Q: The target is phosphohistidine phosphatase SixA: MRLYLVQHGKSLSEAEDPRRPLSPEGREETQRMADWLRELGIRVPEIWHSTKLRARETAEILAEALGARTVEKEGLAPLDDPLPVAEVLKDRAEDLLIAGHLPFLSRLTSLLLTGDPEKEVVKFRFSGCLALLREDFWRMDWFLKPELRR

The starting minibinder is: MLKEDDEVIVVLQRLLKGNRYLELVLYESKGRILAGFYFRDKKGNSVSFSDETDKKKVRKLLKKYARKYPPENSQSIKVFIFVFNRLAKELRKQ

Backbone model:
């Protein structure tokens, strides 16, 4: 089973727009990641996202490219406890993408890989995609960020 | 060699026999894009290391490791090749 974890794209500040939608740059980078995942032939049946607009918009862009449906989930907010989600993922058979936030995604990753949610193991980026693989145990498969240096 | 303050572009890992693993990294260090190839022990310490900026040498090393550690149907190797090919044009400009 593969789990893909995507930090939401860059968003407007609360001062710019209190709903904090994706910025133009955030949309571009998310679209680029979505196109790359599609070109790689990556597909998931569904994409979970938090209740935040920036996470929903990220999930919608990815869903169109990957042929997925989006599902809004409680418990995916930036400061939520990753343990309930980790327990649900323990026995999940279908591949999944979660569009979410830091520190939640980092703490979930560390919990799955090491058993310690506070042991930093991956440095996430906006619109970056981390792939985890579970066979007998969880391991990192790959990590890819959308902005290649110029 | 990848340093703590360098910017990781893509990293992948492949578990090998004896609790060792192969780690392949594309990263940015001091304005240059580099490919790092690491064999690591179970504690994550580097057993061997190769840094490379030449796209032909990177491709040759990748083919060598893919044959020796066949990641058939491995998404990680497919992702690395995809990213490396896109960066090949950027590497030419360095």

A: Every structure and outcome here is a computed prediction, plausible but not checked by measurement.

Q: Is the design with I9N, V11L and F82N a better binder than the starting one?

A: No, they are predicted to be on par. Binder F82, on the second helix, lies against target W36, E39 and L40; asparagine keeps L40 and hydrogen-bonds to W36. On the first strand, N9 remains marginal and L11 loses valine's contact with target M140. Gains and losses may cancel, and the starting design remains the running best.

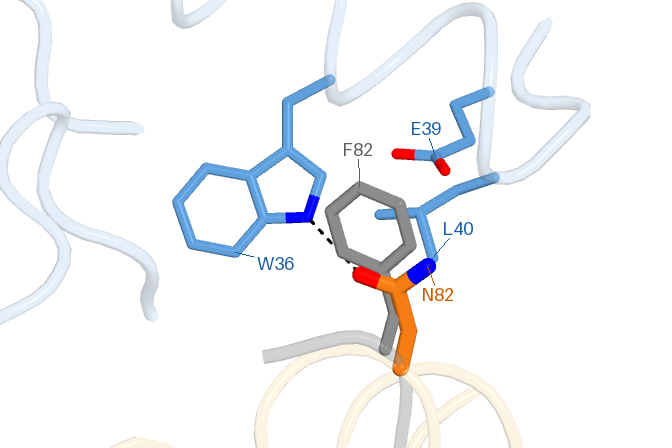
F82N beside target W36, E39 and L40, with the old side chain gray, the new one orange and target residues blue. In every panel, a dashed line is a polar contact in that particular model; the text goes by what most predictions agree on, which may be fewer bonds.

Q: Any binding penalty from E7A?

A: None is predicted, and no bonus either. Binder E7, on the first strand, forms salt bridges with target R125 and K145, while alanine only grazes target R150. Those bridges seem to add little net strength, perhaps because water competes for exposed charges. The change is not kept.

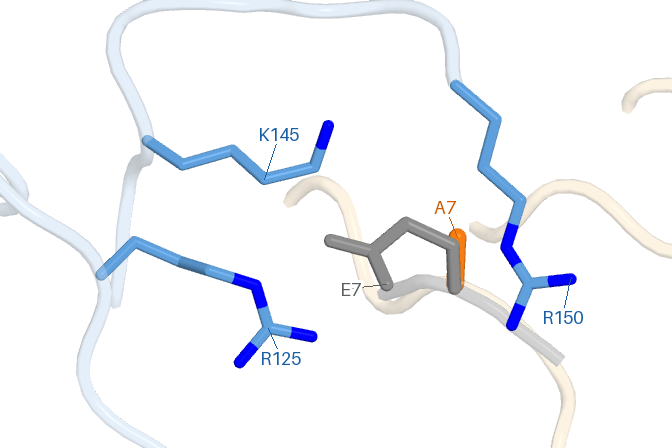
E7A with target R125, K145 and R150.

Q: What happens to binding with I9H, V11I and V79S?

A: It is predicted to fall sharply, and the model cannot place the binder reliably. Binder V79, on the second helix, had rested on target L40 and W142, a greasy surface that a small polar serine would suit poorly. But with two strand changes alongside it and no dependable structure, the cause stays open. All three are dropped.

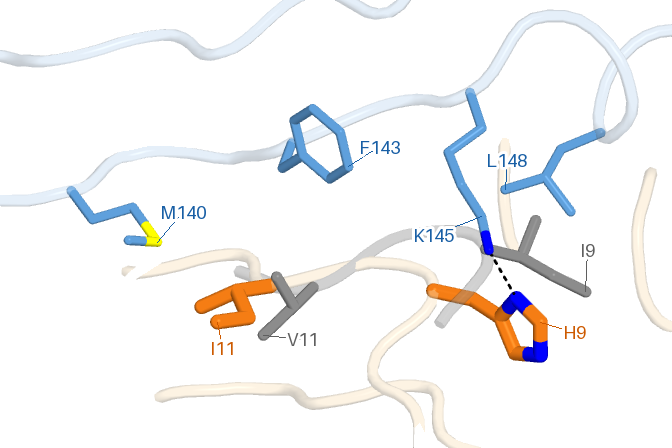
I9H and V11I with target M140, F143, K145 and L148.

Q: What would you anticipate from V11L, Q75E and S76A?

A: A large predicted improvement, making this the running best. On the second helix, E75 keeps glutamine's hydrogen bonds to target Y4 and W142 and adds a salt bridge to target R2, though it sits near the like-charged target D141. A76 adds nonpolar contact with target W142. L11 trades contact with target M140 for a backbone hydrogen bond to target F143, as in paired strands. Each could help, but their shares cannot be separated.

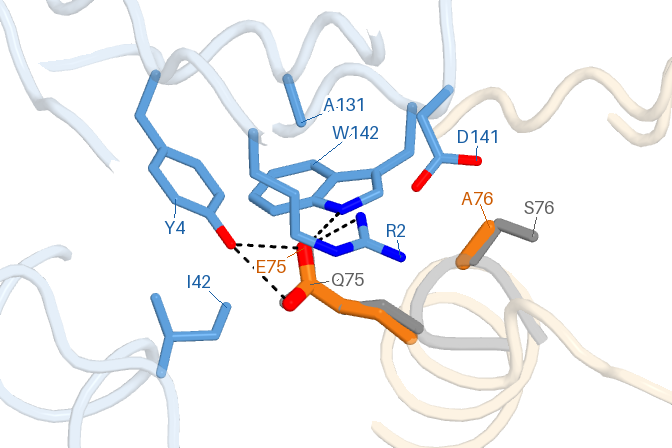
Q75E and S76A with target R2, Y4, I42, D141 and W142.

Q: Where does a design with D5E, E7D and V83M land relative to the running best?

A: On par in predicted binding, so it is set aside. The shorter D7 loses salt bridges to target R125, K145 and R150, and E5, in a loop, only skims the target. On the second helix, M83 keeps valine's contact with target L144 and also reaches W36. The binder shifts, and new contacts from its N73 may offset those lost at its I9.

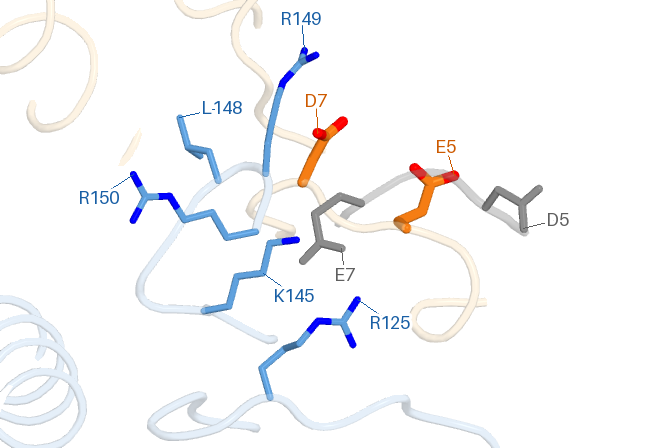
E7D and D5E with target R125, K145, L148, R149 and R150.

Q: Does I9V make a better binder than the running best?

A: No, a poorer one, by prediction. Binder I9 touches target K145 and L148 and shares a backbone hydrogen bond with K145. Valine, one carbon shorter, holds no lasting contact, and binder V10 also leaves target L144. The extra carbon probably helps seat this stretch of strand, so I9 stays.

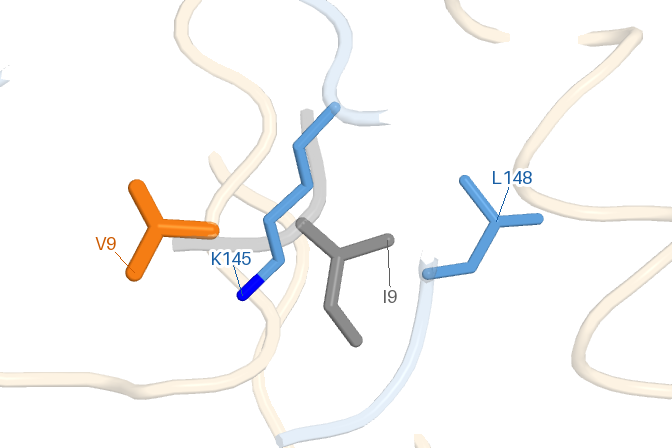
I9V with target K145 and L148.

Q: Does L11I carry a binding penalty?

A: No, it is a predicted bonus, and becomes the running best. Isoleucine keeps the backbone hydrogen bond to target F143 and now also packs against that residue. Branching close to the backbone suits a strand, and may position the same bulk better than leucine does. This also makes I11 a less likely culprit in the earlier design with I9H and V79S.

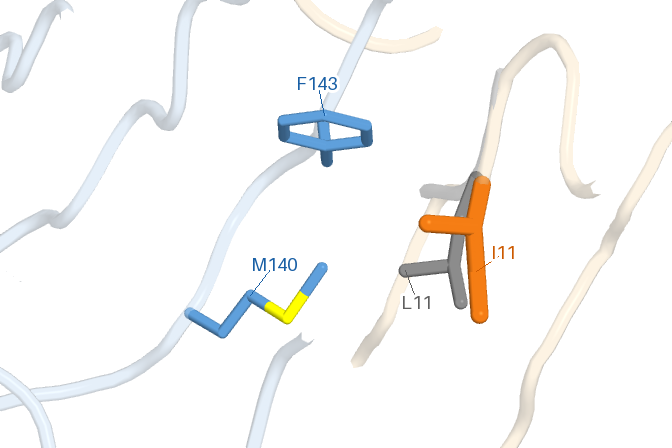
L11I with target M140 and F143.

Q: How does binding respond to F37L, R86K and E90A?

A: It likely goes up, and all three are carried forward. On the second helix, K86 gives up arginine's salt bridge to target E39 but lies against target W36 as well as L148. A90 loses a salt bridge to target R149. Position 37, on the third strand, has no stable target contact either way, while binder I11 gains target M140. Nonpolar packing may outweigh the two lost bridges, though no single change can take the credit.

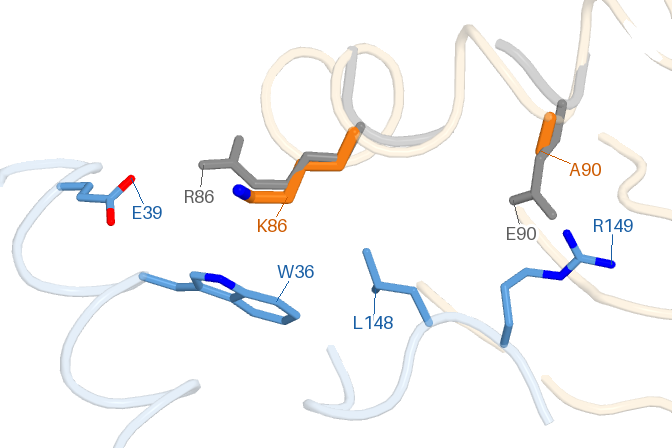
R86K and E90A with target W36, E39, L148 and R149.

Q: What outcome would you expect from V10L, K68A and N73S?

A: A steep predicted decline, so none is kept. On the first strand, L10 adds target W36 to valine's contact with L144. In the loop, S73 gains a hydrogen bond to target D141, and position 68 stays clear of the target. Yet the binder shifts, and its E7 loses its salt bridges. The larger leucine may push the strand out of place, but the loop changes could contribute too.

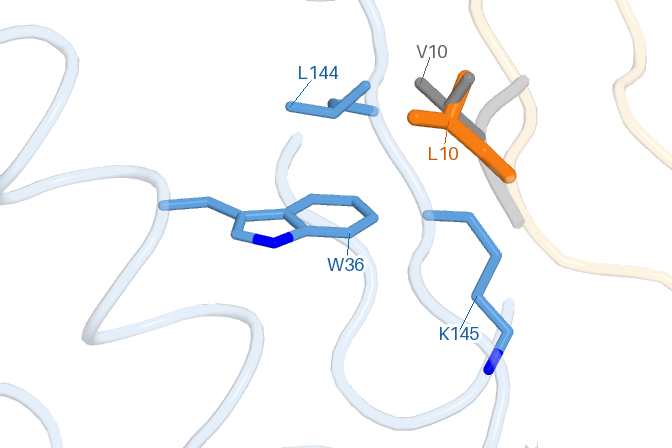
V10L with target W36, L144 and K145, the old binder laid onto the new pose.

Q: Where does R14I fall against the running best?

A: Far below it in predicted binding, so R14 stays. This first-strand position hardly meets the target: arginine brushes target R139, and isoleucine brushes D141. Elsewhere, binder G31, V79 and K86 lose contacts with target R149, L144 and L148, respectively. The local contacts do not explain so large a drop.

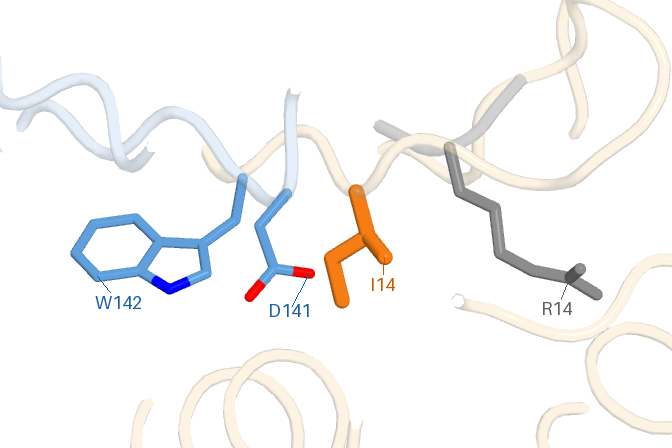
R14I with target D141 and W142, the old binder laid onto the new pose.

Q: Is the binder better with V10L, Y65F and V83M?

A: No, it is predicted to be poorer, and the running best stands. L10 still meets target L144, M83 touches both L144 and W36, and position 65, on the first helix, has no steady contact. Meanwhile binder V79 loses target L144 and binder I9 loses L148. Two larger side chains may crowd this patch. Both designs containing V10L decline, which casts suspicion on it without isolating it.

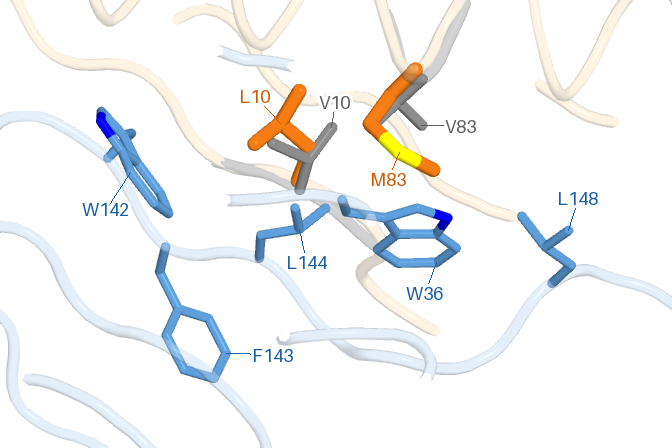
V83M and V10L with target W36, W142, F143, L144 and L148.

Q: Is there a cost to binding from E75F, K78V and L87V?

A: Yes, a heavy predicted penalty, so they are discarded. F75 touches target L40 and I42 but cannot make glutamate's salt bridge to R2 or its hydrogen bonds to Y4 and W142. Along the same helix, V78 is as peripheral as lysine, and V87 keeps target L148 but loses R149. Losing the polar network at 75 is a plausible cause, though it is not tested alone.

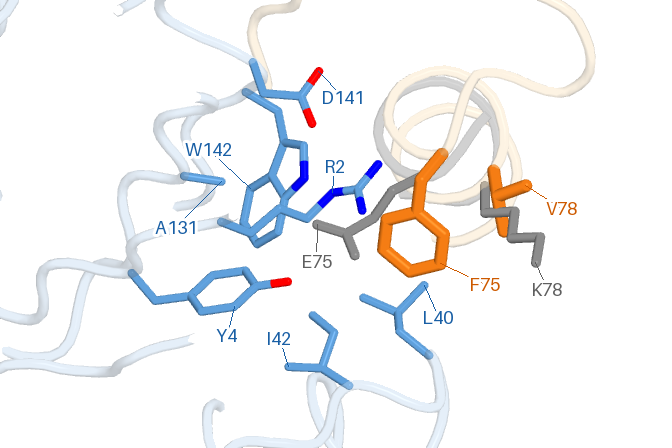
E75F and K78V with target R2, Y4, L40, I42, D141 and W142.

Q: What happens to binding in the K86L design?

A: It likely drops a long way, so K86 stays. Leucine touches the same target residues, W36 and L148, and binder V79 loses target L144. The contacts explain little here. Lysine may fit because its slender chain covers these residues while its charged tip stays in water, near the acidic target E39.

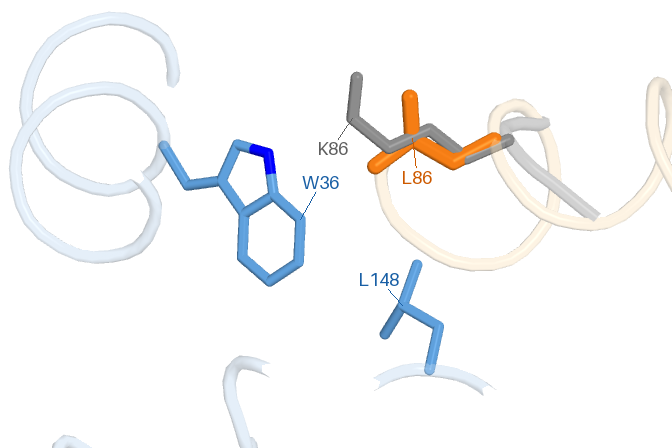
K86L with target W36 and L148.

Q: If you tried E7W, N73E and F82Y, what would you anticipate?

A: A large predicted decline, leaving the running best unchanged. W7 replaces the salt bridges with broad contact across target R125, K145, E147, R149 and R150. Y82 keeps phenylalanine's contacts and hydrogen-bonds to target E39. E73 loses the loop's faint contact, and binder V79 again leaves target L144. Since alanine is tolerated at 7, the lost bridges alone are an unlikely explanation. Added bulk may disturb the fit, or E73 may be repelled by nearby target D141.

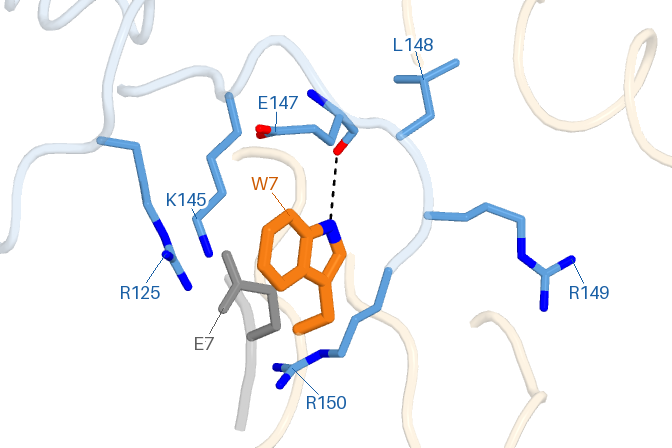
E7W with target R125, K145, E147, R149 and R150.

Q: Where does a design with E4K, N73D and K86M land?

A: Far below the running best, by prediction, and it is not kept. In the loops, K4 only grazes target K123, as glutamate does, and D73 makes faint contact with target R2 instead of R139 and D141. M86 retains target W36 and L148, but binder V79 loses L144. As with leucine, losing the charge at 86 may matter, although the loop changes cloud that inference.

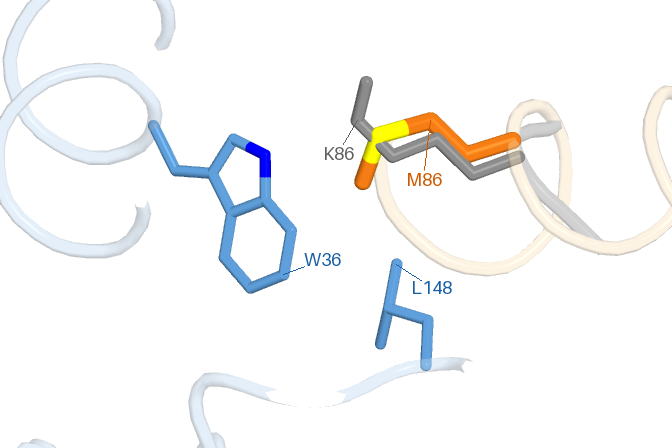
K86M with target W36 and L148.

Q: Which design is best overall?

A: The one carrying V11I, F37L, Q75E, S76A, R86K and E90A. It is predicted to bind far better than the start, with a confidently modelled interface: MLKEDDEVIVILQRLLKGNRYLELVLYESKGRILAGLYFRDKKGNSVSFSDETDKKKVRKLLKKYARKYPPENSEAIKVFIFVFNKLAKALRKQ

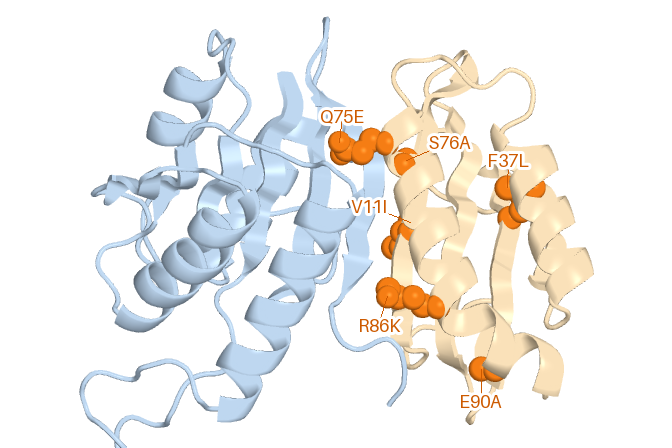
The final complex, with the target pale blue, the binder pale orange and side chains that differ from the start as orange spheres.

Q: What does this target want from a binder?

A: The predictions favor a strand whose backbone pairs with target D141, F143 and K145 through binder positions 13, 11 and 9. Isoleucine suits both 9 and 11, with a compact valine between them against target L144.

Beside that strand, they favor a helix covering target W36, L40, W142, L144 and L148 with nonpolar A76, V79, F82, V83 and L87. The best design also has glutamate at 75, meeting target R2, Y4 and W142, and lysine at 86. Binder E28, G31 and I33 hold target R149, though they are never varied.

The predictions argue against shortening I9, putting isoleucine at 14 or putting leucine at 86. Less certainly, because these come in groups, they disfavor extra bulk at 7 or 10, serine at 79, phenylalanine at 75 and methionine at 86. Salt bridges at 7 and 90 appear dispensable, and extra contacts help little if the strand and helix lose their fit.